A tryptophan on a helix near the N-terminus marked the binding site on this target, a bacterial DUF4387 domain-containing protein. Beside it lay a β-strand and a helical stretch bearing a tyrosine. An 85-residue minibinder was mutated against this surface, and each design was compared with the best so far, the incumbent. All structures were modeled rather than measured, so every effect on binding is a prediction.

Target sequence: MAKLWQVTKLIRSKNSGPFELTFDIIFKERAVYEKVRDAKLINAEWFGKTYRMKPGLVAIINYDAATAIKITIPRPVISGDIDDGDVFGGQQYGPLVDLEVPA

Starting binder sequence: GKKYRVDVDRTLLPEGNKIGALIVEVFVKDEDGNIIEFEETLFPDEETGLLSKTMTRENEYFTVTVTVTMDANDPSSLKITVTIN

Backbone model:
Amino acid sequence: MAKLWQVTKLIRSKNSGPFELTFDIIFKERAVYEKVRDAKLINAEWFGKTYRMKPGLVAIINYDAATAIKITIPRPVISGDIDDGDVFGGQQYGPLVDLEVPA
Amino acid sequence: GKKYRVDVDRTLLPEGNKIGALIVEVFVKDEDGNIIEFEETLFPDEETGLLSKTMTRENEYFTVTVTVTMDANDPSSLKITVTIN
């Protein structure tokens, strides 16, 4: 078993306009990509629980030629003063990078 | 207090058994439409494996300070703090 970040070339979280947050994951090796894809280790239920939204709002696209997975979710809305950067999207990045996967 | 749209995009680039680089892209827009936007590529210290960086940008209307800390061996430790004055 390995952590997701250890088997990837790149993990990115990016705001796609004001209302969406996108994660990009590019794997080092096709065999690992296929295991993660086929086992659905990265899935709508996991994202829904982690980001507290309905799984139906989670879009997951597999790019087989690039050995990559793209996930798009609605951007979490956080109220309050912006004196502390912990209140905006991407702060929950840690659960994704530490997800256990077959290596 | 004042309202801002704050977007912080982050890209982890693993290298070997640790994070080799982190790309941080920052976009801040105030209520009047004034923008501060920048990108930095950050490298953990080769000896300690620790990343610690403070970045400041300003315009006539506001100042953005971004503090980034991370242990290259534990990317879930990444913390980005944005302060706007």
């Amino acid at each position: 078993m390995a952590k997701l970040w250890q088997v990837t070339k790149l993990i990115r979280s990016k705001n796609s306009g004001p209302f969406e947050l996108t994660f990009d994951i590019i794997f080092k090796e096709r065999a690992v990509y296929e295991k993660v894809r086929d086992a659905k280790l990265i899935n709508a239920e996991w994202f829904g629980k982690t980001y507290r939204m309905k799984p139906g709002l989670v879009a997951i696209i597999n790019y087989d030629a690039a050995t990559a997975i793209k996930i798009t979710i609605p951007r979490p809305v956080i109220s309050g003063d912006i004196d502390d950067g912990d209140v905006f999207g991407g702060q929950q990045y840690g659960p994704l990078v530490d997800l256990e996967v077959p290596a | 207090g004042k309202k801002y749209r704050v977007d912080v995009d982050r890209t982890l680039l693993p290298e070997g058994n640790k994070i080799g680089a982190l790309i941080v892209e920052v976009f801040v827009k105030d209520e009047d439409g004034n923008i501060i936007e920048f990108e930095e590529t950050l490298f953990p210290d080769e000896e300690t494996g620790l990343l610690s960086k403070t970045m400041t940008r300003e315009n006539e209307y506001f100042t953005v300070t971004v503090t980034v800390t991370m242990d290259a061996n534990d990317p879930s430790s990444l913390k980005i703090t944005v302060t706007i004055n």

In the starting model, the binder's first strand ran alongside the target's strand, with binder Arg10 and Leu12 making backbone hydrogen bonds to target Ser13 and Ile11. Binder Pro14, Ile19 and Pro75 gathered around the tryptophan, target Trp5, while binder Arg10, Leu12 and Leu78 lay against target Tyr93.

## Design 1: position 84

The p.Ile84Thr mutation left predicted binding about the same. Binder Ile84, on the sixth strand, had rested against target Ile82, whereas the smaller, more polar threonine only grazed it. That hydrophobic contact apparently contributed little. The starting design remained the incumbent.

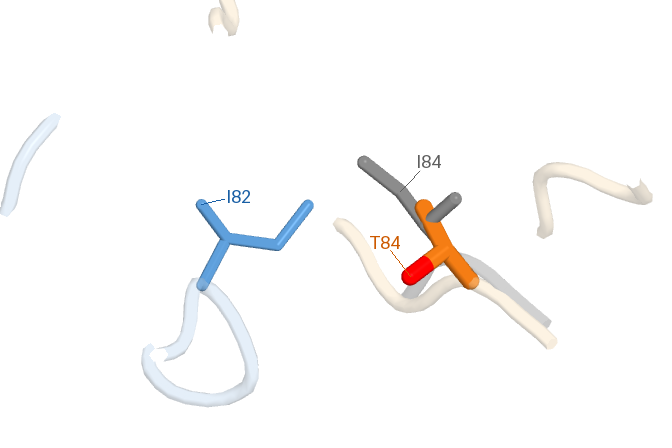
Close-up of p.Ile84Thr beside target Ile82, with the old side chain in gray, the new one in orange and target residues in blue. Each close-up shows one of several predicted models, with close polar atoms joined by dashes; the discussion ignores those that don't recur across predictions.

## Design 2: positions 6 and 9

With p.Val6Asp/p.Asp9His, the design was a much poorer predicted binder. Binder Val6 had contacted target Ile82 and hydrogen-bonded through its backbone to target Arg75; aspartate scarcely reached the arginine. Binder His9 still touched target Lys14, but lacked Asp9's salt bridge to it and hydrogen bonds to target Asn15. Binder Asp7 also lost its salt bridge to target Arg75. Either mutation could have loosened this end of the first strand.

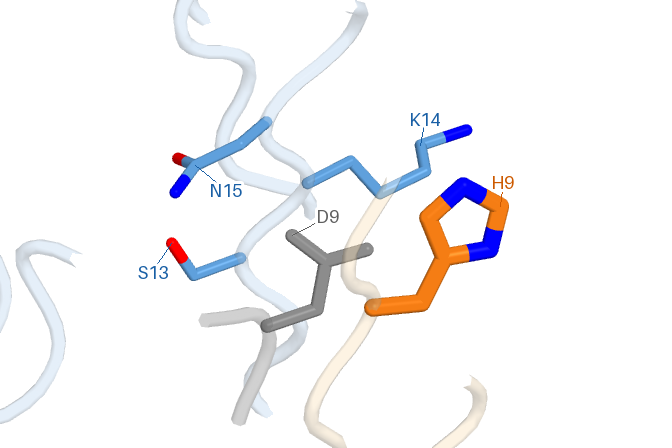
Close-up of p.Asp9His with target Ser13, Lys14 and Asn15.

## Design 3: positions 12 and 84

The p.Leu12Ala/p.Ile84Tyr design was far less likely to bind, by the model. No reliable pose emerged. Alanine would remove most of the side chain that binder Leu12 had laid against target Tyr93, while tyrosine would add bulk beside target Ile82. The two effects could not be separated.

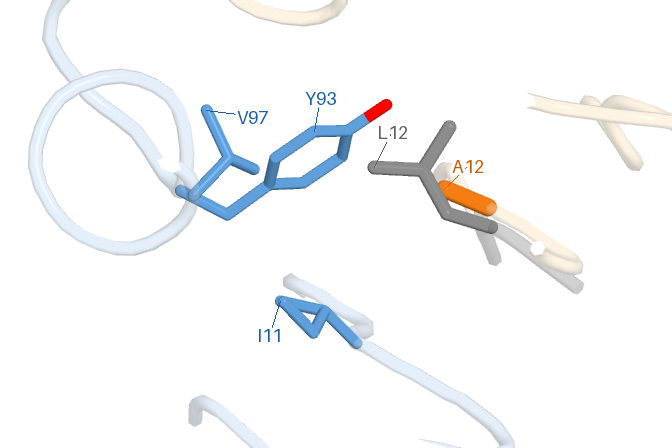
Close-up of p.Leu12Ala with target Ile11, Tyr93 and Val97.

## Design 4: position 75

On its own, p.Pro75Gln made a much poorer predicted binder. Binder Pro75 had sat in a loop against target Trp5, and the variant could not be placed with confidence. Proline restrains the backbone and offers a compact nonpolar face to an indole ring. A flexible, polar glutamine plausibly gave up both advantages.

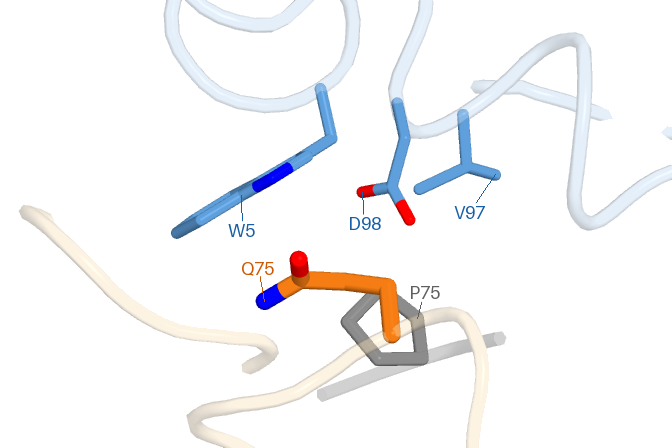
Close-up of p.Pro75Gln with target Trp5, Val97 and Asp98.

## Design 5: positions 4 and 14

Combining p.Tyr4Trp/p.Pro14Asp gave a design far less likely to bind, by the model. Binder Tyr4 had only brushed target Ile82, but binder Pro14 had nestled against target Trp5, Thr8 and Lys9. Placing a charge against the tryptophan may have been costly, although the uncertain pose and the second mutation left that unproven.

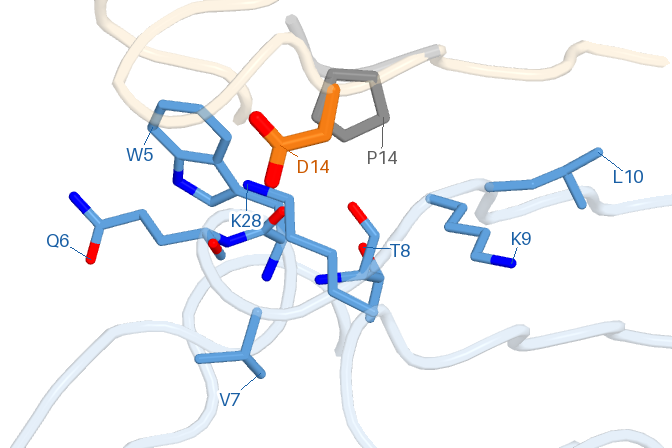
Close-up of p.Pro14Asp, laid onto the earlier design's pose, with target residues including Trp5, Thr8 and Lys9.

## Design 6: position 10

The p.Arg10Tyr design was neither a better nor a poorer predicted binder. Tyrosine kept the backbone pairing with target Ser13 and the contact with target Tyr93, and it also leaned against that serine. Arginine's hydrogen bond to the backbone of target Gly89 disappeared, as did the contact between binder Leu12 and target Tyr93. The positive charge thus seemed dispensable, but the incumbent stayed.

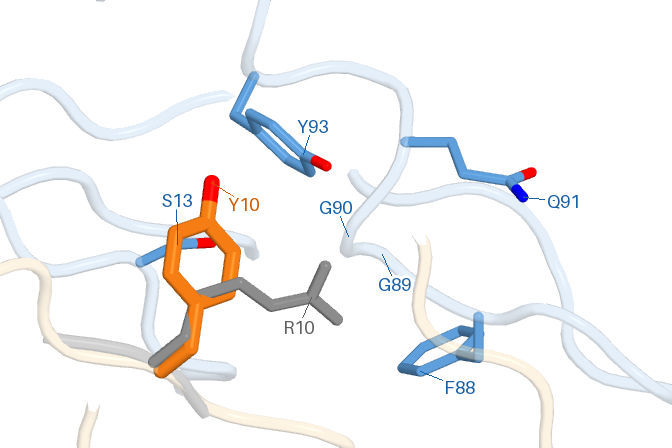
Close-up of p.Arg10Tyr with target residues including Ser13, Phe88, Gly89 and Tyr93.

## Design 7: positions 1 and 14

A much poorer predicted binder resulted from p.Gly1His/p.Pro14Tyr. The model found no dependable arrangement for the complex. Binder Gly1 had made only glancing contact with target Asp81, so the loss of binder Pro14 was the likelier cause. Tyrosine may have been too large for the space beside target Trp5, though it was not tested alone.

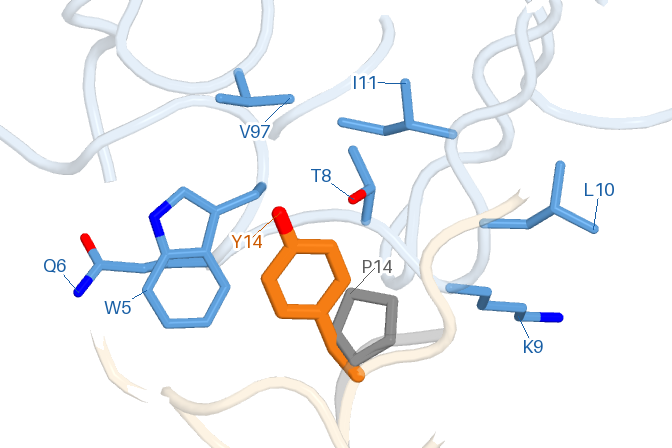
Close-up of p.Pro14Tyr, laid onto the earlier design's pose, with target residues including Trp5, Thr8 and Lys9.

## Design 8: positions 10 and 13

After p.Arg10Gln/p.Leu13Phe, the design was about as likely to bind as the incumbent, by the model. Binder Gln10 kept the strand pairing and the contact with target Tyr93, and exchanged the hydrogen bond to target Gly89 for one to target Ser13. Binder Phe13 lay against target Leu10, as leucine had. Binder Asp9 lost its salt bridge to target Lys14, suggesting that this ion pair was not essential. Neither mutation was kept.

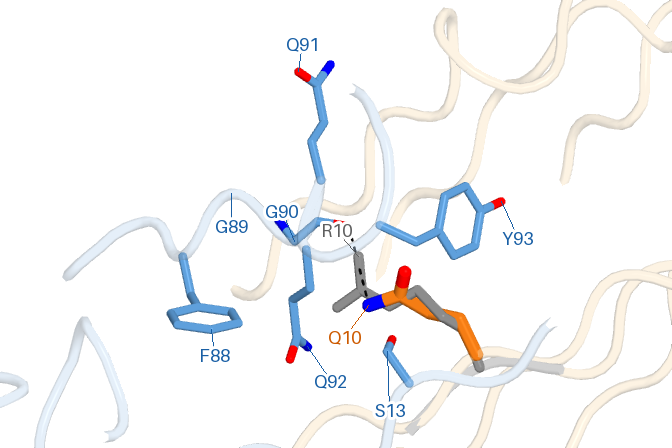
Close-up of p.Arg10Gln with target residues including Ser13, Gly89 and Tyr93.

## Design 9: positions 7 and 75

The p.Asp7Glu/p.Pro75Leu pair produced a far poorer predicted binder. Binder Asp7 had touched target Asn15 and formed a salt bridge with target Arg75; glutamate would hold the same charge farther out. Leucine would stay nonpolar beside target Trp5 but lack proline's backbone constraint. Without a trustworthy pose, neither change could be singled out.

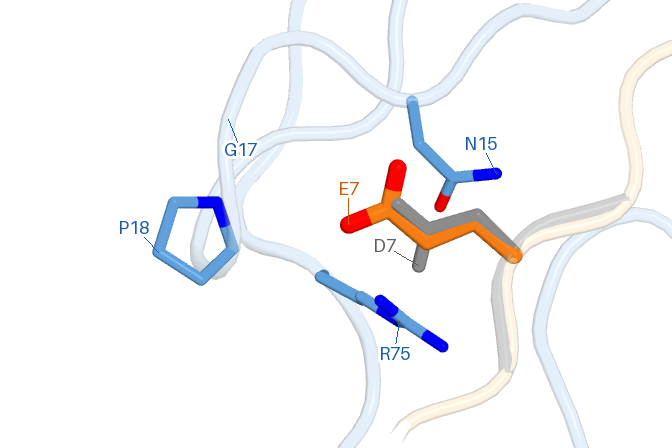
Close-up of p.Asp7Glu, laid onto the earlier design's pose, with target Asn15, Gly17, Pro18 and Arg75.

## Design 10: positions 12 and 74

By the model, p.Leu12Glu/p.Asp74Ser was much less likely to bind. Its placement on the target was unresolved. Serine should have relieved the repulsion between binder Asp74 and target Asp98, but glutamate put a charge where binder Leu12 had met target Tyr93. The cost of burying that carboxylate may have outweighed any relief.

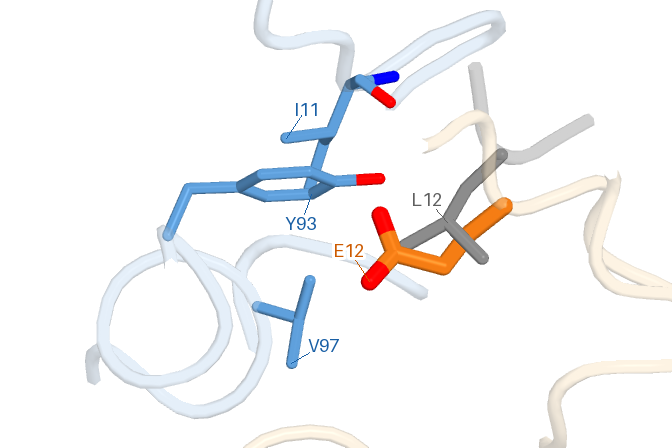
Close-up of p.Leu12Glu with target Ile11, Tyr93 and Val97.

## Design 11: position 76

The single mutation p.Ser76Asp yielded a much poorer predicted binder. Binder Ser76, in a loop, had fitted against target Gly94 and hydrogen-bonded to target Asp98. Aspartate would replace a small hydrogen-bond donor with a negative charge facing another. That repulsion was a reasonable explanation, although no convincing pose was available to confirm it.

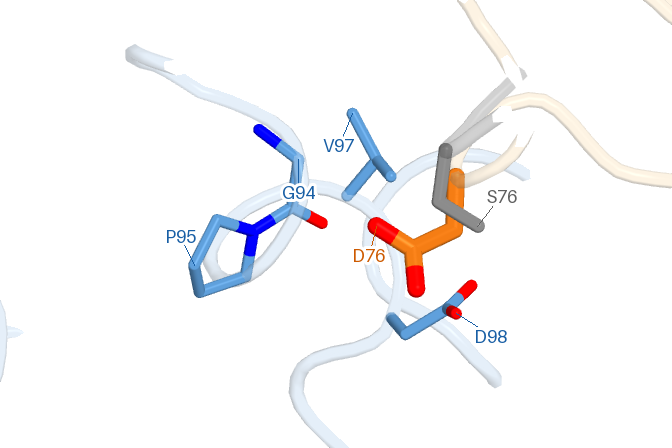
Close-up of p.Ser76Asp with target Gly94, Pro95, Val97 and Asp98.

## Design 12: positions 10 and 43

The p.Arg10Phe/p.Phe43Tyr design was a better predicted binder and became the incumbent. Binder Phe10 retained the backbone pairing with target Ser13 and settled against target Phe88, Gly89 and Tyr93, a largely nonpolar setting suited to its ring. Elsewhere, binder Arg5 drew away from target Pro18 and the like-charged target Arg75. Binder position 43, in a loop, made no consistent target contact before or after. The new packing may have helped, but an indirect contribution from binder Tyr43 could not be excluded.

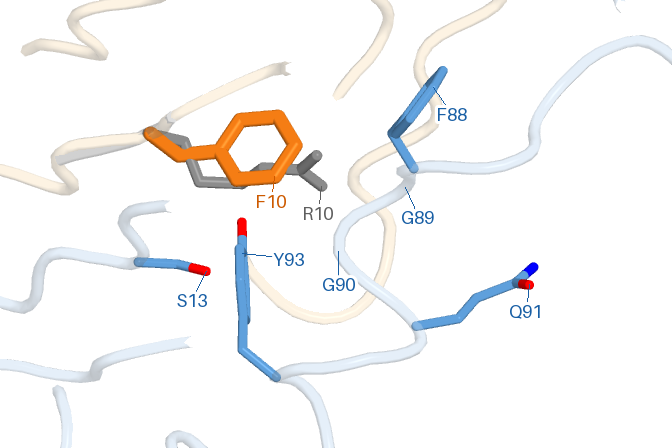
Close-up of p.Arg10Phe with target residues including Ser13, Phe88, Gly89 and Tyr93.

## Design 13: positions 12 and 19

Adding p.Leu12Phe/p.Ile19Leu made the design far less likely to bind, by the model. Binder Phe12 kept its backbone bond to target Ile11 but no longer packed against that residue, reaching target Trp5 as well as Tyr93. On the second strand, binder Leu19 lost isoleucine's contact with target Trp5, and binder Phe10 parted from target Phe88. Both mutations were hydrophobic, so shape was the probable difficulty.

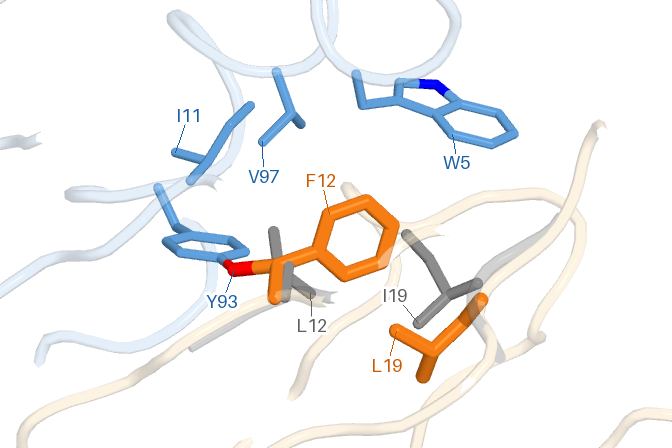
Close-up of p.Leu12Phe/p.Ile19Leu with target Trp5, Ile11, Tyr93 and Val97.

## Design 14: position 10

With p.Phe10Leu, the design was more likely to bind, by the model, and it took over as the incumbent, retaining binder Tyr43. Leucine preserved the pairing with target Ser13 and the contact with target Tyr93, but gave up target Phe88 and Gly89. Binder Pro75 gained contact with target Val97, while binder Leu78 lost a backbone bond to target Gly90. These contacts did not clearly explain the gain. Perhaps the smaller side chain let the binder seat more comfortably.

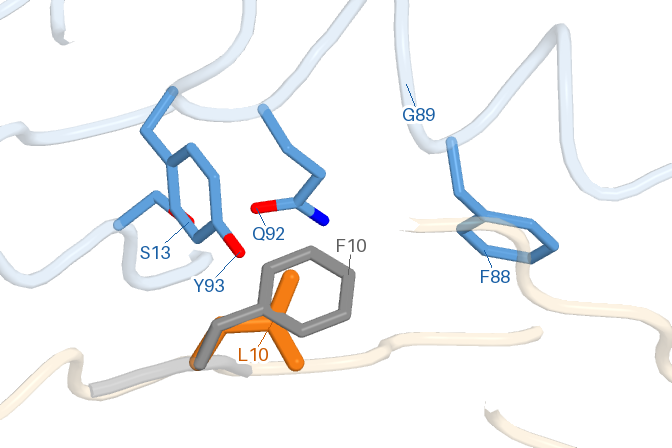
Close-up of p.Phe10Leu with target Ser13, Phe88, Gly89, Gln92 and Tyr93.

## Design 15: positions 7 and 12

The p.Asp7Glu/p.Leu12Ala design was a much poorer predicted binder than the new incumbent. Binder Glu7 still touched target Asn15 but made no salt bridge to target Arg75. Binder Ala12 kept the backbone pairing and touched target Tyr93, yet lost its packing against target Ile11. Binder Leu22 gained a contact with target Tyr93, which evidently did not compensate. Either loss might have been responsible.

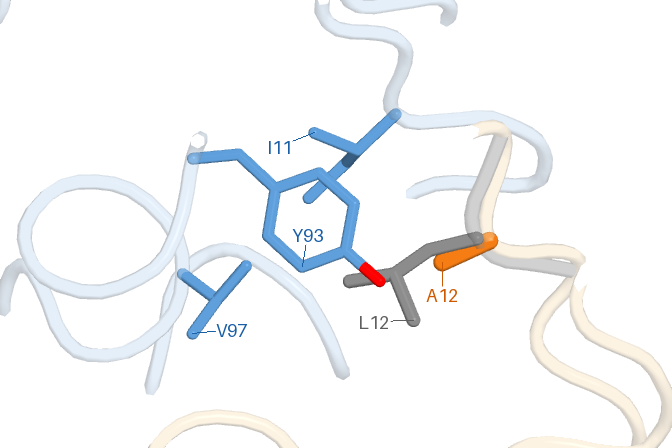
Close-up of p.Leu12Ala with target Ile11, Tyr93 and Val97.

## Design 16: position 75

Introduced alone, p.Pro75Glu left the design far less likely to bind, by the model. Glutamate maintained contact with target Trp5 and Val97 and even hydrogen-bonded to the tryptophan, but brought its charge close to target Asp98. Binder Gly16 and Leu22 gained contacts with target Lys28 and Tyr93, respectively. Repulsion probably contributed, but neutral glutamine had also fared badly here, pointing to the loss of proline itself.

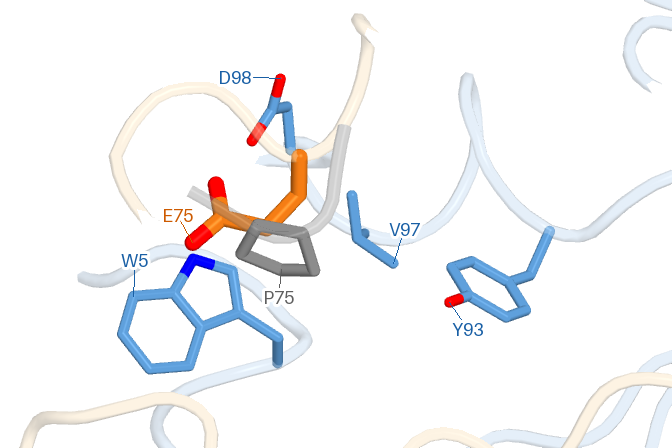
Close-up of p.Pro75Glu with target Trp5, Tyr93, Val97 and Asp98.

## Design 17: position 18

A poorer predicted binder came from p.Lys18Pro. Both the old and new residues only skimmed target Trp5, and binder Lys79 gained contact with target Asp86, so the contacts offered little explanation. Proline lacks an amide hydrogen and fits poorly within most β-strands. It may have disturbed the binder's second strand.

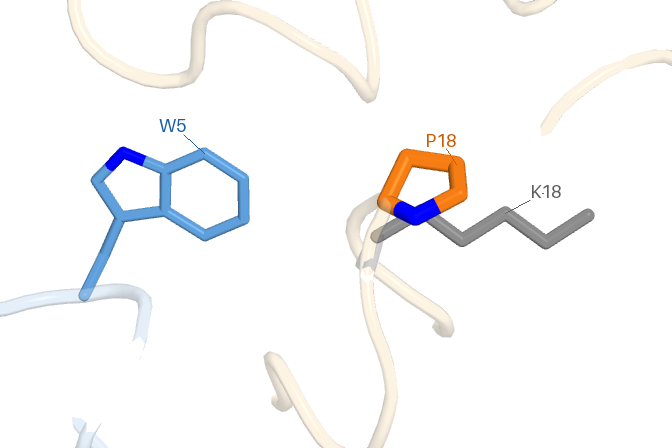
Close-up of p.Lys18Pro with target Trp5.

## Design 18: positions 12 and 75

The model rated p.Leu12Ile/p.Pro75Phe much less likely to bind. Binder Ile12 kept the backbone pairing and the contact with target Tyr93 but stopped packing against target Ile11. Binder Phe75 touched target Trp5 and Val97, as proline had. Binder Ile19, however, lost target Trp5, and binder Asp74 moved away from target Asp98. Isoleucine's branching or phenylalanine's bulk may have upset the fit around the tryptophan.

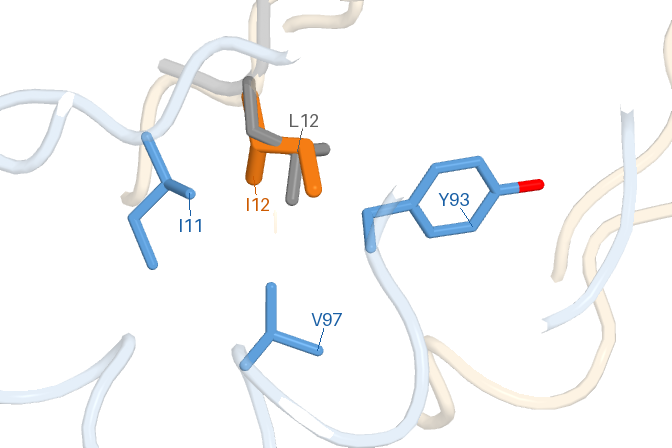
Close-up of p.Leu12Ile with target Ile11, Tyr93 and Val97.

## What the predictions favored

The best overall was design 14, which differed from the start by p.Arg10Leu/p.Phe43Tyr. It was a far better predicted binder than the starting design, with a confidently modeled interface.

Final binder sequence: GKKYRVDVDLTLLPEGNKIGALIVEVFVKDEDGNIIEFEETLYPDEETGLLSKTMTRENEYFTVTVTVTMDANDPSSLKITVTIN

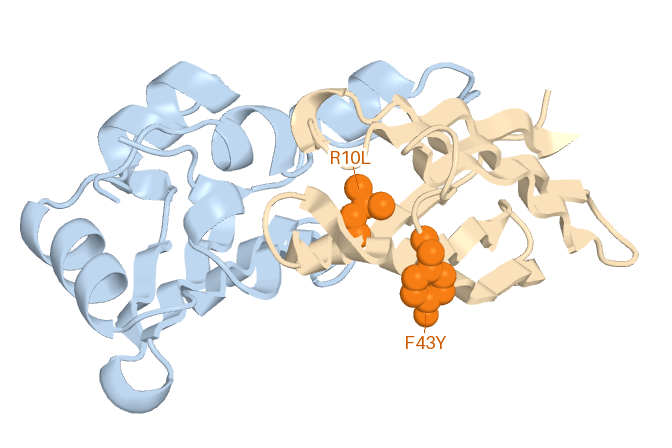
The final complex, with the target in pale blue, the binder in pale orange and the side chains that differ from the start as orange spheres.

The predictions favored a binder strand paired with target Ile11 and Ser13, presenting medium-sized hydrophobic side chains to target Tyr93. Binder position 10 tolerated varied chemistry, but leucine did best. Every design that replaced binder Leu12 fared much worse, although each carried a second mutation. Farther along the interface, the preferred design kept binder Val6 against target Ile82, Asp7 beside target Arg75, and Asp9 beside target Lys14 and Asn15, though none was tested individually.

Around target Trp5, the models favored compact nonpolar residues: binder Pro14, Ile19 and Pro75, with the firmest evidence for Pro75. Next to target Asp98, they preferred the small hydrogen-bond donor Ser76 to an acid. Binder positions 13 and 84 appeared more forgiving. The changes to avoid, by these predictions, were added negative charge near target Asp98, proline at binder position 18, and altered size or shape among the side chains fitted around target Trp5 and Ile11.